Nanobody substitutions against the FAD assembly factor SdhE

The target was SdhE from Alphaproteobacteria, a small protein that helps attach FAD to succinate dehydrogenase.

Target sequence: MIEENRLRRLKFRAWHRGTKEADLMVGGFFDAHAASFTEEQADLFEALLEEEDVDIMAWAIGVAPCPARYEGAMMDAMRKLDYVPIAK

Starting nanobody: QVQLVESGGGLVQPGGSLRLSCVDSRSDNDYFLLNWYRQAPGKERELVAALLSSGGAFYADSVKGRFTISRDNAKNTVYLQMRDLKPEDTAVYYCNLLILDTGERLPWGQGTQVTVSS

Modelled complex:
């Protein structure tokens, strides 16, 4: 179970990327999936937040492969981009 | 009714250029992401270029520096400018769009054939 203060910090970081599209992709993804994060997925998402936004977007769009550490169910879900319309 | 129409393909010699067009008949949609894919015979469809609504462009390594994706909102048209074409660029090219409000990816169009042959 992910501690609530950690989730609040991750949400803030996810939504404050500095561009509309990065906010929607990273923040929107967090809002749609964070309730189901395992501790391992929370750790992985936190590491992803340290990457450059242009790289994160290229990986999620699918125009470039991501580093092997990020491959898995979380990145697969991120690549669906079905969470962008619910970002508020 | 959603309709994507690709055009501008053709037969061209290596080193040549083509500009592909993609027209969406629903002229008032907010797009999050505009994509060009290609599919060669016997291969999987691959993403070659993407354009965010803000103008940020992304390219596959195989086409970087040779292809340019752009949009003309006045004509409701997305372009893929292809330069220095190579035989390996031979494929059917498709556009695809992700609509911001619904999250819907539009259905695939018929595509436009690009053939690069000496």
């Amino acid at each position: 179970m992910i501690e609530e203060n950690r989730l609040r910090r991750l949400k803030f970081r996810a939504w404050h990327r500095g561009t509309k599209e990065a906010d929607l992709m990273v923040g929107g993804f967090f809002d749609a999936h964070a309730a189901s994060f395992t501790e391992e997925q929370a750790d992985l998402f936190e590491a992803l937040l340290e990457e450059e936004d242009v790289d994160i977007m290229a990986w999620a769009i699918g125009v470039a492969p991501c580093p092997a550490r990020y491959e898995g169910a979380m990145m697969d879900a991120m690549r669906k981009l079905d969470y962008v319309p619910i970002a508020k | 009714q959603v309709q994507l129409v690709e055009s501008g393909g053709g037969l061209v010699q290596p080193g040549g250029s083509l500009r592909l067009s993609c027209v969406d008949s629903r002229s008032d949609n907010d797009y999050f992401l505009l994509n060009w894919y290609r599919q060669a015979p016997g291969k999987e469809r691959e993403l070659v270029a993407a354009l965010l609504s803000s103008g940020g462009a992304f390219y596959a390594d195989s086409v970087k520096g040779r292809f340019t994706i752009s949009r003309d909102n006045a004509k409701n048209t997305v372009y893929l400018q292809m330069r220095d074409l190579k035989p390996e660029d031979t494929a059917v090219y498709y556009c695809n769009l992700l609509i911001l409000d619904t999250g819907e990816r539009l259905p695939w169009g018929q595509g436009t054939q690009v053939t690069v042959s000496s």

The site combined helical residues (K20, E21, L24, M25, V54, M57, A58, I61, R79, K80) with loops at G62–V63 and L81–A87. Each chain was numbered sequentially, without an antibody scheme. All structures and binding outcomes here came from prediction, and none was measured experimentally.

Initially, binder F32 lay against target E21, L24, M25 and V84, while binder L33, L47 and F58 gathered around target I61. Binder L52, S53 and S54 met target E21. Each round modified the parent, the best design up to then.

Round 1 tried L52I and D101T, which likely disfavored complex formation strongly. In CDR2, L52 had rested on target E21 and M57, while D101 in CDR3 only grazed target P85. The variant could not be placed reliably, so neither substitution could be singled out.

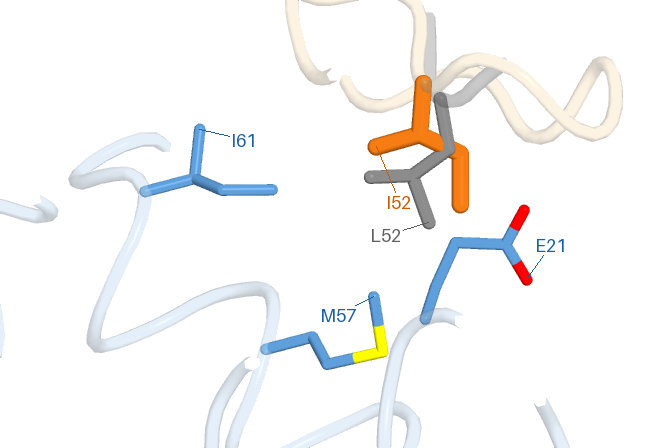
L52I near target E21, M57 and I61, with the old side chain gray, the new one orange and target residues blue. Here and below, any dashes link polar atoms that lie close in one sampled model; the discussion ignores those that don't recur across predictions.

On the prediction for round 2, L100I and T102V would leave binding about the same. Both CDR3 positions were peripheral. I100 kept only the faint touch on target P85, losing those on L24 and V84, and V102 had no lasting contact. Little seemed at stake, and the parent stayed.

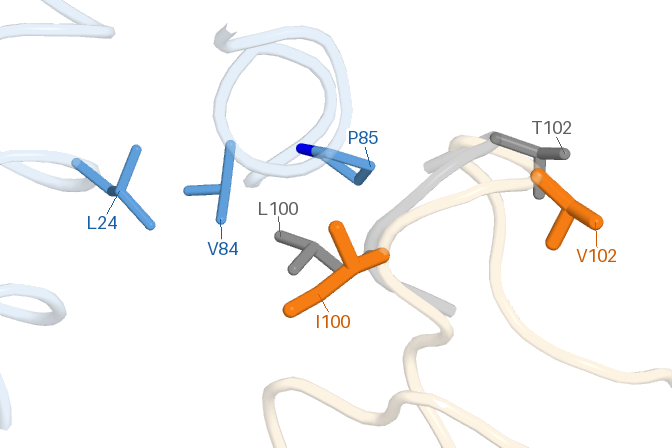
L100I and T102V near target L24, V84 and P85.

In round 3, L33G with L100I yielded a far looser predicted binder. No dependable pose emerged. Since L100I had been tolerated in round 2, suspicion fell on L33G, which removed the CDR1 side chain covering target I61.

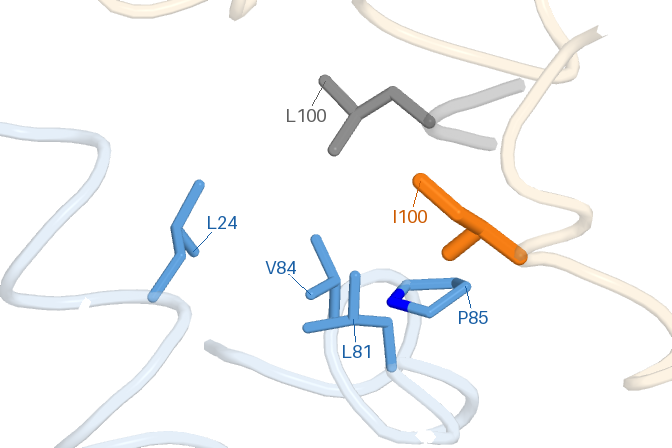
L100I near target L24, L81, V84 and P85, with the variant overlaid on the earlier pose.

F58I and D101T, in round 4, likely disfavored the complex by a wide margin. The CDR2 ring of F58 had spanned target V54, M57, A58, I61 and V63, and the variant's placement was uncertain. Isoleucine might cover that patch poorly, but D101T had now featured in two large losses.

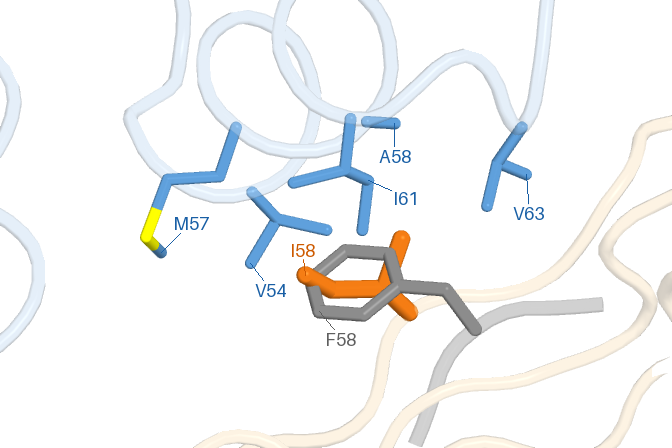
F58I near target V54, M57, A58, I61 and V63.

As modelled in round 5, D28T and D101G would make binding stronger. Position 28 in CDR1 had no stable contact either way. The pose moved, and G101 brushed target L81–V84 instead of P85. Binder Y31 gained packing on target V84 and binder S54 on E21, while binder F32 left E21, L24 and M25. Glycine may have let CDR3 settle along the target loop, though it was not tested alone. This became the parent.

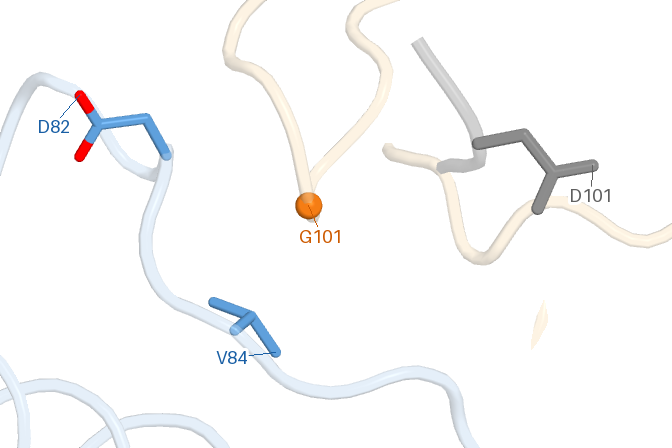
D101G near target D82 and V84, with the old binder overlaid on the new pose.

Round 6 applied L33I and T102S and gave a much looser predicted binder. I33 still met target I61, and S102 still grazed target D82. Binder Y31 lost target V84, while binder F32 gained M25 and V84, and binder L100 gained I86. These exchanges did not explain so large a drop.

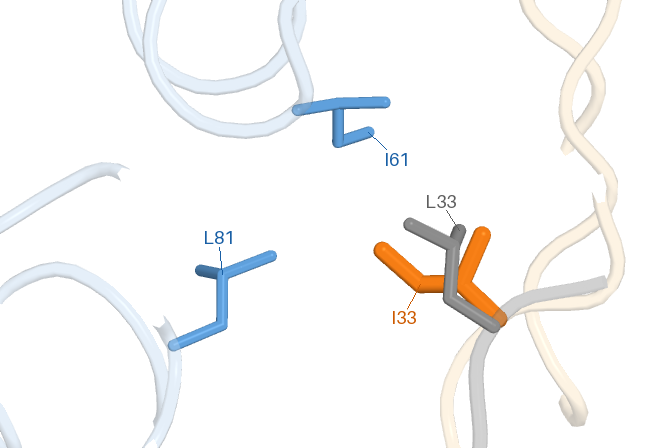
L33I near target I61 and L81.

In round 7, L33I and L98K likely disfavored complex formation. I33 only skimmed target I61 and L81. In CDR3, K98 traded leucine's packing on target L81 for hydrogen bonds to the backbone of R79 and K80. The poorer coverage of I61 may have outweighed them.

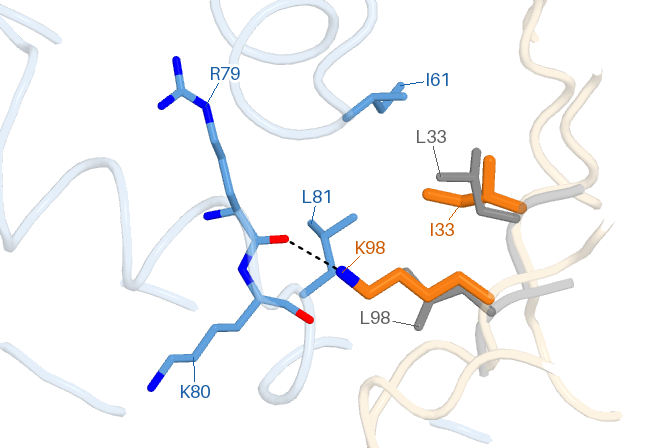
L98K and L33I near target I61, R79, K80 and L81.

By the round 8 prediction, Y31K and L52M would weaken binding. In CDR1, Y31 had lain on target L24, V84 and A87, whereas K31 reached L24 and I86. M52 contacted target E21 as leucine had. A flexible, charged lysine plausibly suited that nonpolar surface less well than a ring.

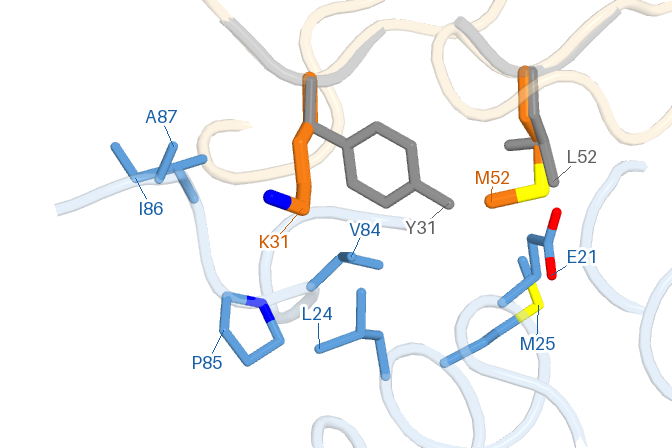
Y31K and L52M near target E21, L24, M25 and V84–A87.

L33I and A50P, applied in round 9, produced a looser binder in the model. I33 packed against target M25 and I61, and P50 in CDR2 turned alanine's slight touch on I61 into packing on I61 and V63. Binder Y31 swapped target V84 for K20. Binder L52 gained target M57, and binder S53 hydrogen-bonded to target E21 as S54 lost its packing there. The contacts gave no clear cause, but L33I had lost with every partner.

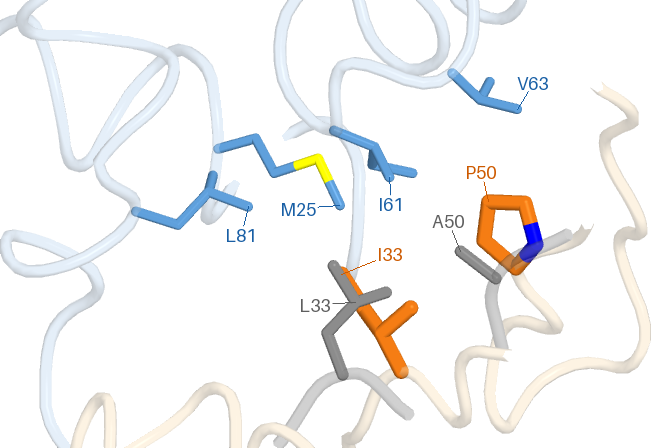
L33I and A50P near target M25, I61, V63 and L81.

Round 10 paired Y59E with G103L and likely disfavored the complex heavily. Y59 in CDR2 had only grazed target V63, and G103 in CDR3 target K80–D82. The variant found no trustworthy pose. Added charge or added bulk could have been responsible.

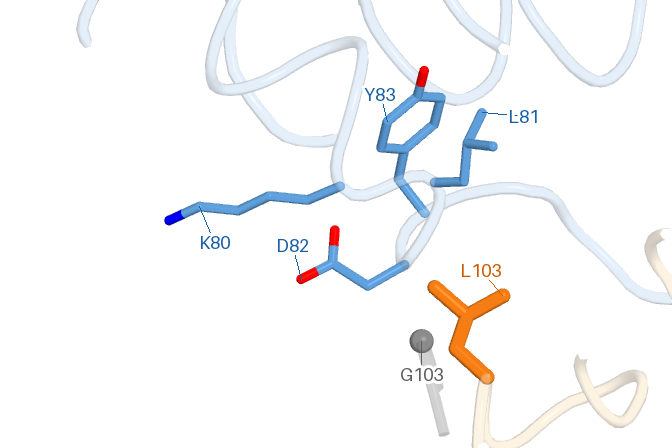
G103L near target K80–Y83, with the variant overlaid on the earlier pose.

On the round 11 prediction, L33D and S54R would make binding far weaker. The variant's position was unresolved. Aspartate put a charge where leucine had covered hydrophobic target I61, and arginine replaced a small serine that hydrogen-bonded to target E21. Either could have hurt.

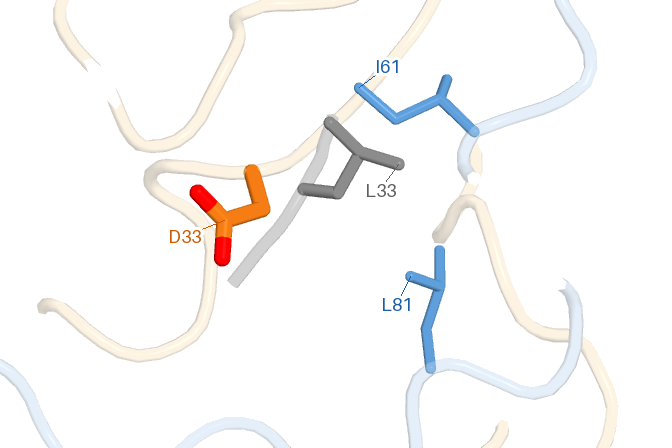
L33D near target I61 and L81, with the variant overlaid on the earlier pose.

In round 12, G56S and G101S yielded a looser predicted binder. S56 in CDR2 hydrogen-bonded to target E21, as the glycine backbone had, and S101 packed on target I86 instead of brushing L81–V84. The pose shifted, with binder F32 gaining target M25 and V84, Y31 losing V84, and S54 losing its packing on E21. This partly reversed round 5, suggesting that glycine mattered at 101.

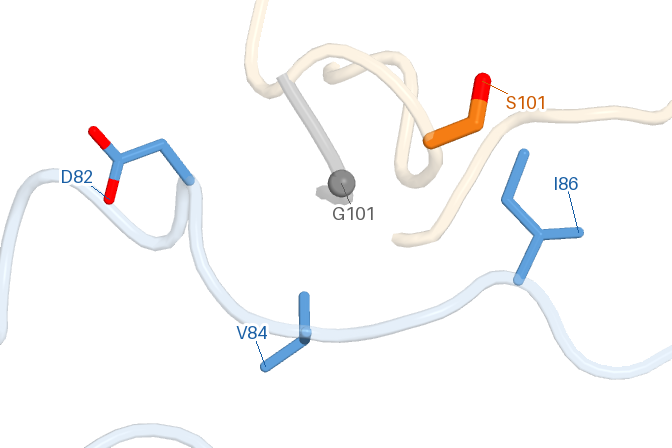
G101S near target D82, V84 and I86.

G55P and Y59G, both in CDR2, likely disfavored complex formation sharply in round 13. P55 lost glycine's light touch on target E21, G59 still grazed target V63, and binder Y31 came off target V84. Such small changes suggested an indirect cause, perhaps altered loop shape.

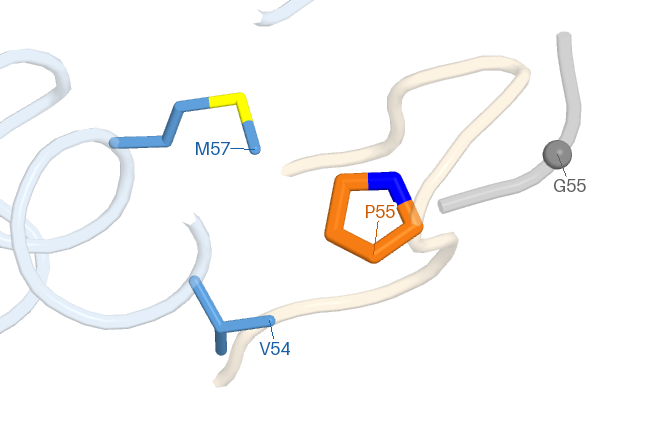
G55P near target V54 and M57, with the old binder overlaid on the new pose.

As computed in round 14, S53F and L98K would strengthen binding. S53 had no lasting contact in the parent, whereas F53 lay against target E21 and L24. K98 exchanged packing on target L81 for a hydrogen bond to the K80 backbone. Binder Y31 added packing on target K20 and P85 and a hydrogen bond to K20. The new ring probably filled unused surface, though its share was not isolated. Both were carried forward.

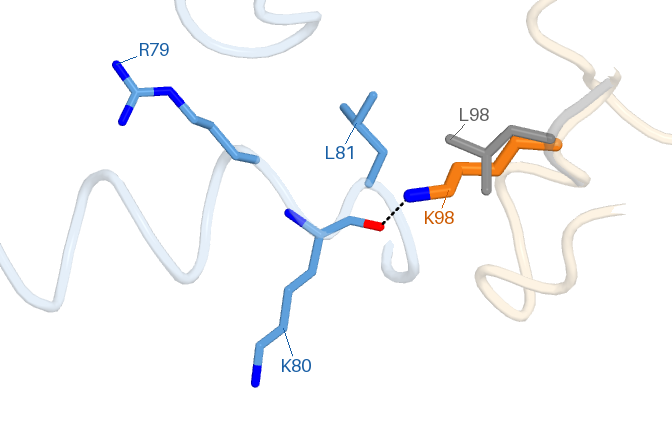
L98K near target R79, K80 and L81.

Round 15 applied T102Y and G103V, giving a far looser modelled binder. Both positions lost their light contacts within target K80–D82. Binder Y31 left target K20 and L24, although binder F32 gained M25 and V84, and F53 gained A87. As in round 10, bulk at 103 may have displaced CDR3.

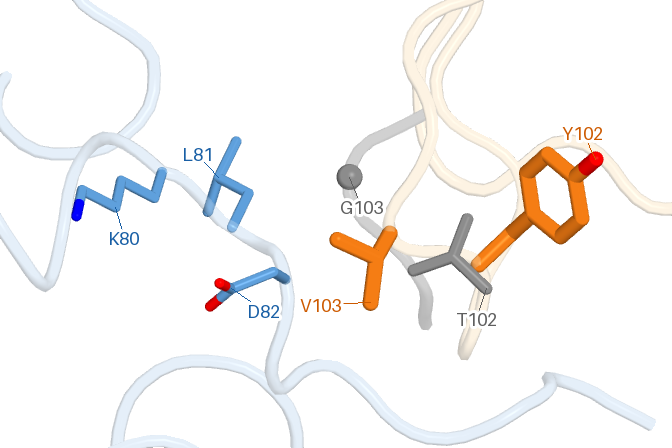
G103V and T102Y near target K80, L81 and D82.

In round 16, F58I and G101H likely disfavored the complex. I58 kept target M57 and A58 and gained V63, but lost V54 and I61. H101 hydrogen-bonded to the target V84 backbone, as glycine had, and packed on I86. Binder S54 gained a backbone hydrogen bond to target E21, but binder L52 lost M25 and I61, and Y31 lost P85. Thinner coverage of I61 was a plausible cost.

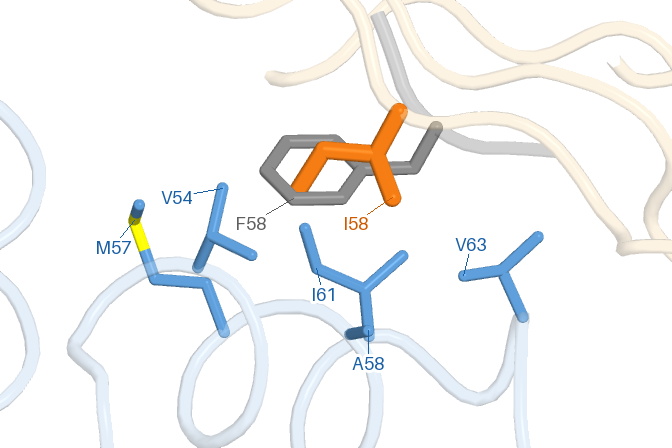
F58I near target V54, M57, A58, I61 and V63.

On the round 17 prediction, A50P and G56L would make binding stronger. P50 again packed on target I61 and V63, where alanine had only grazed I61. L56 rested on target E21, which G56 no longer contacted steadily. Both added nonpolar contact, and the gain suggested that L33I had been the liability in round 9. Both were kept.

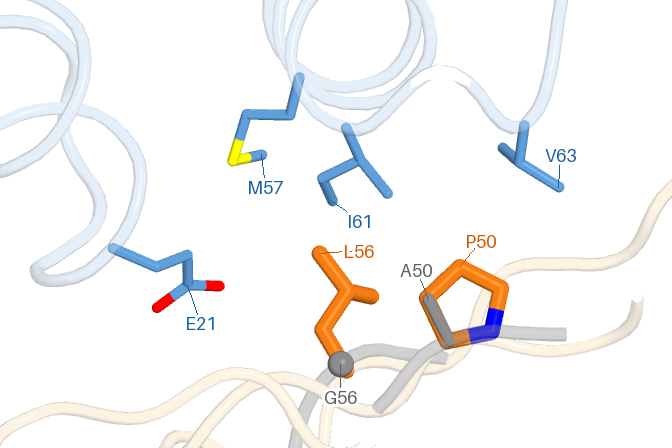
A50P and G56L near target E21, M57, I61 and V63.

That variant was the best overall, carrying D28T, A50P, S53F, G56L, L98K and D101G. Its predicted binding was far better than the start's, and its interface was modelled with confidence.

Final nanobody: QVQLVESGGGLVQPGGSLRLSCVDSRSTNDYFLLNWYRQAPGKERELVAPLLFSGLAFYADSVKGRFTISRDNAKNTVYLQMRDLKPEDTAVYYCNLKILGTGERLPWGQGTQVTVSS

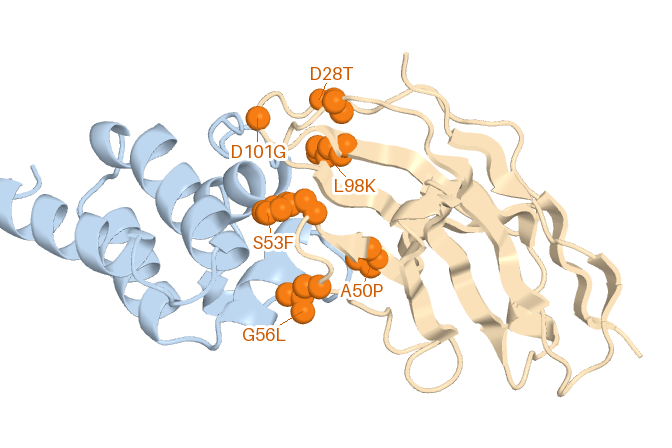
The final complex, with the target pale blue, the binder pale orange and side chains differing from the start as orange spheres.

The predictions favored hydrophobic coverage of target I61 by binder L33, L47, P50, L52 and F58, with the F58 ring extending over target V54, M57, A58 and V63. Target E21, despite its charge, ended up packed by binder L52, F53, S54 and L56. Binder Y31 provided an aromatic bridge from target K20 and L24 to V84–A87. Along target K80–V84, the favored design used backbone hydrogen bonds and packing from binder K98 and L100, with glycines at 101 and 103.

The predictions argued against replacing binder L33, even with isoleucine, against losing the rings at 31, 58 or 59, and against side chains at 101 or 103. Because substitutions came in pairs, these preferences remained inferences.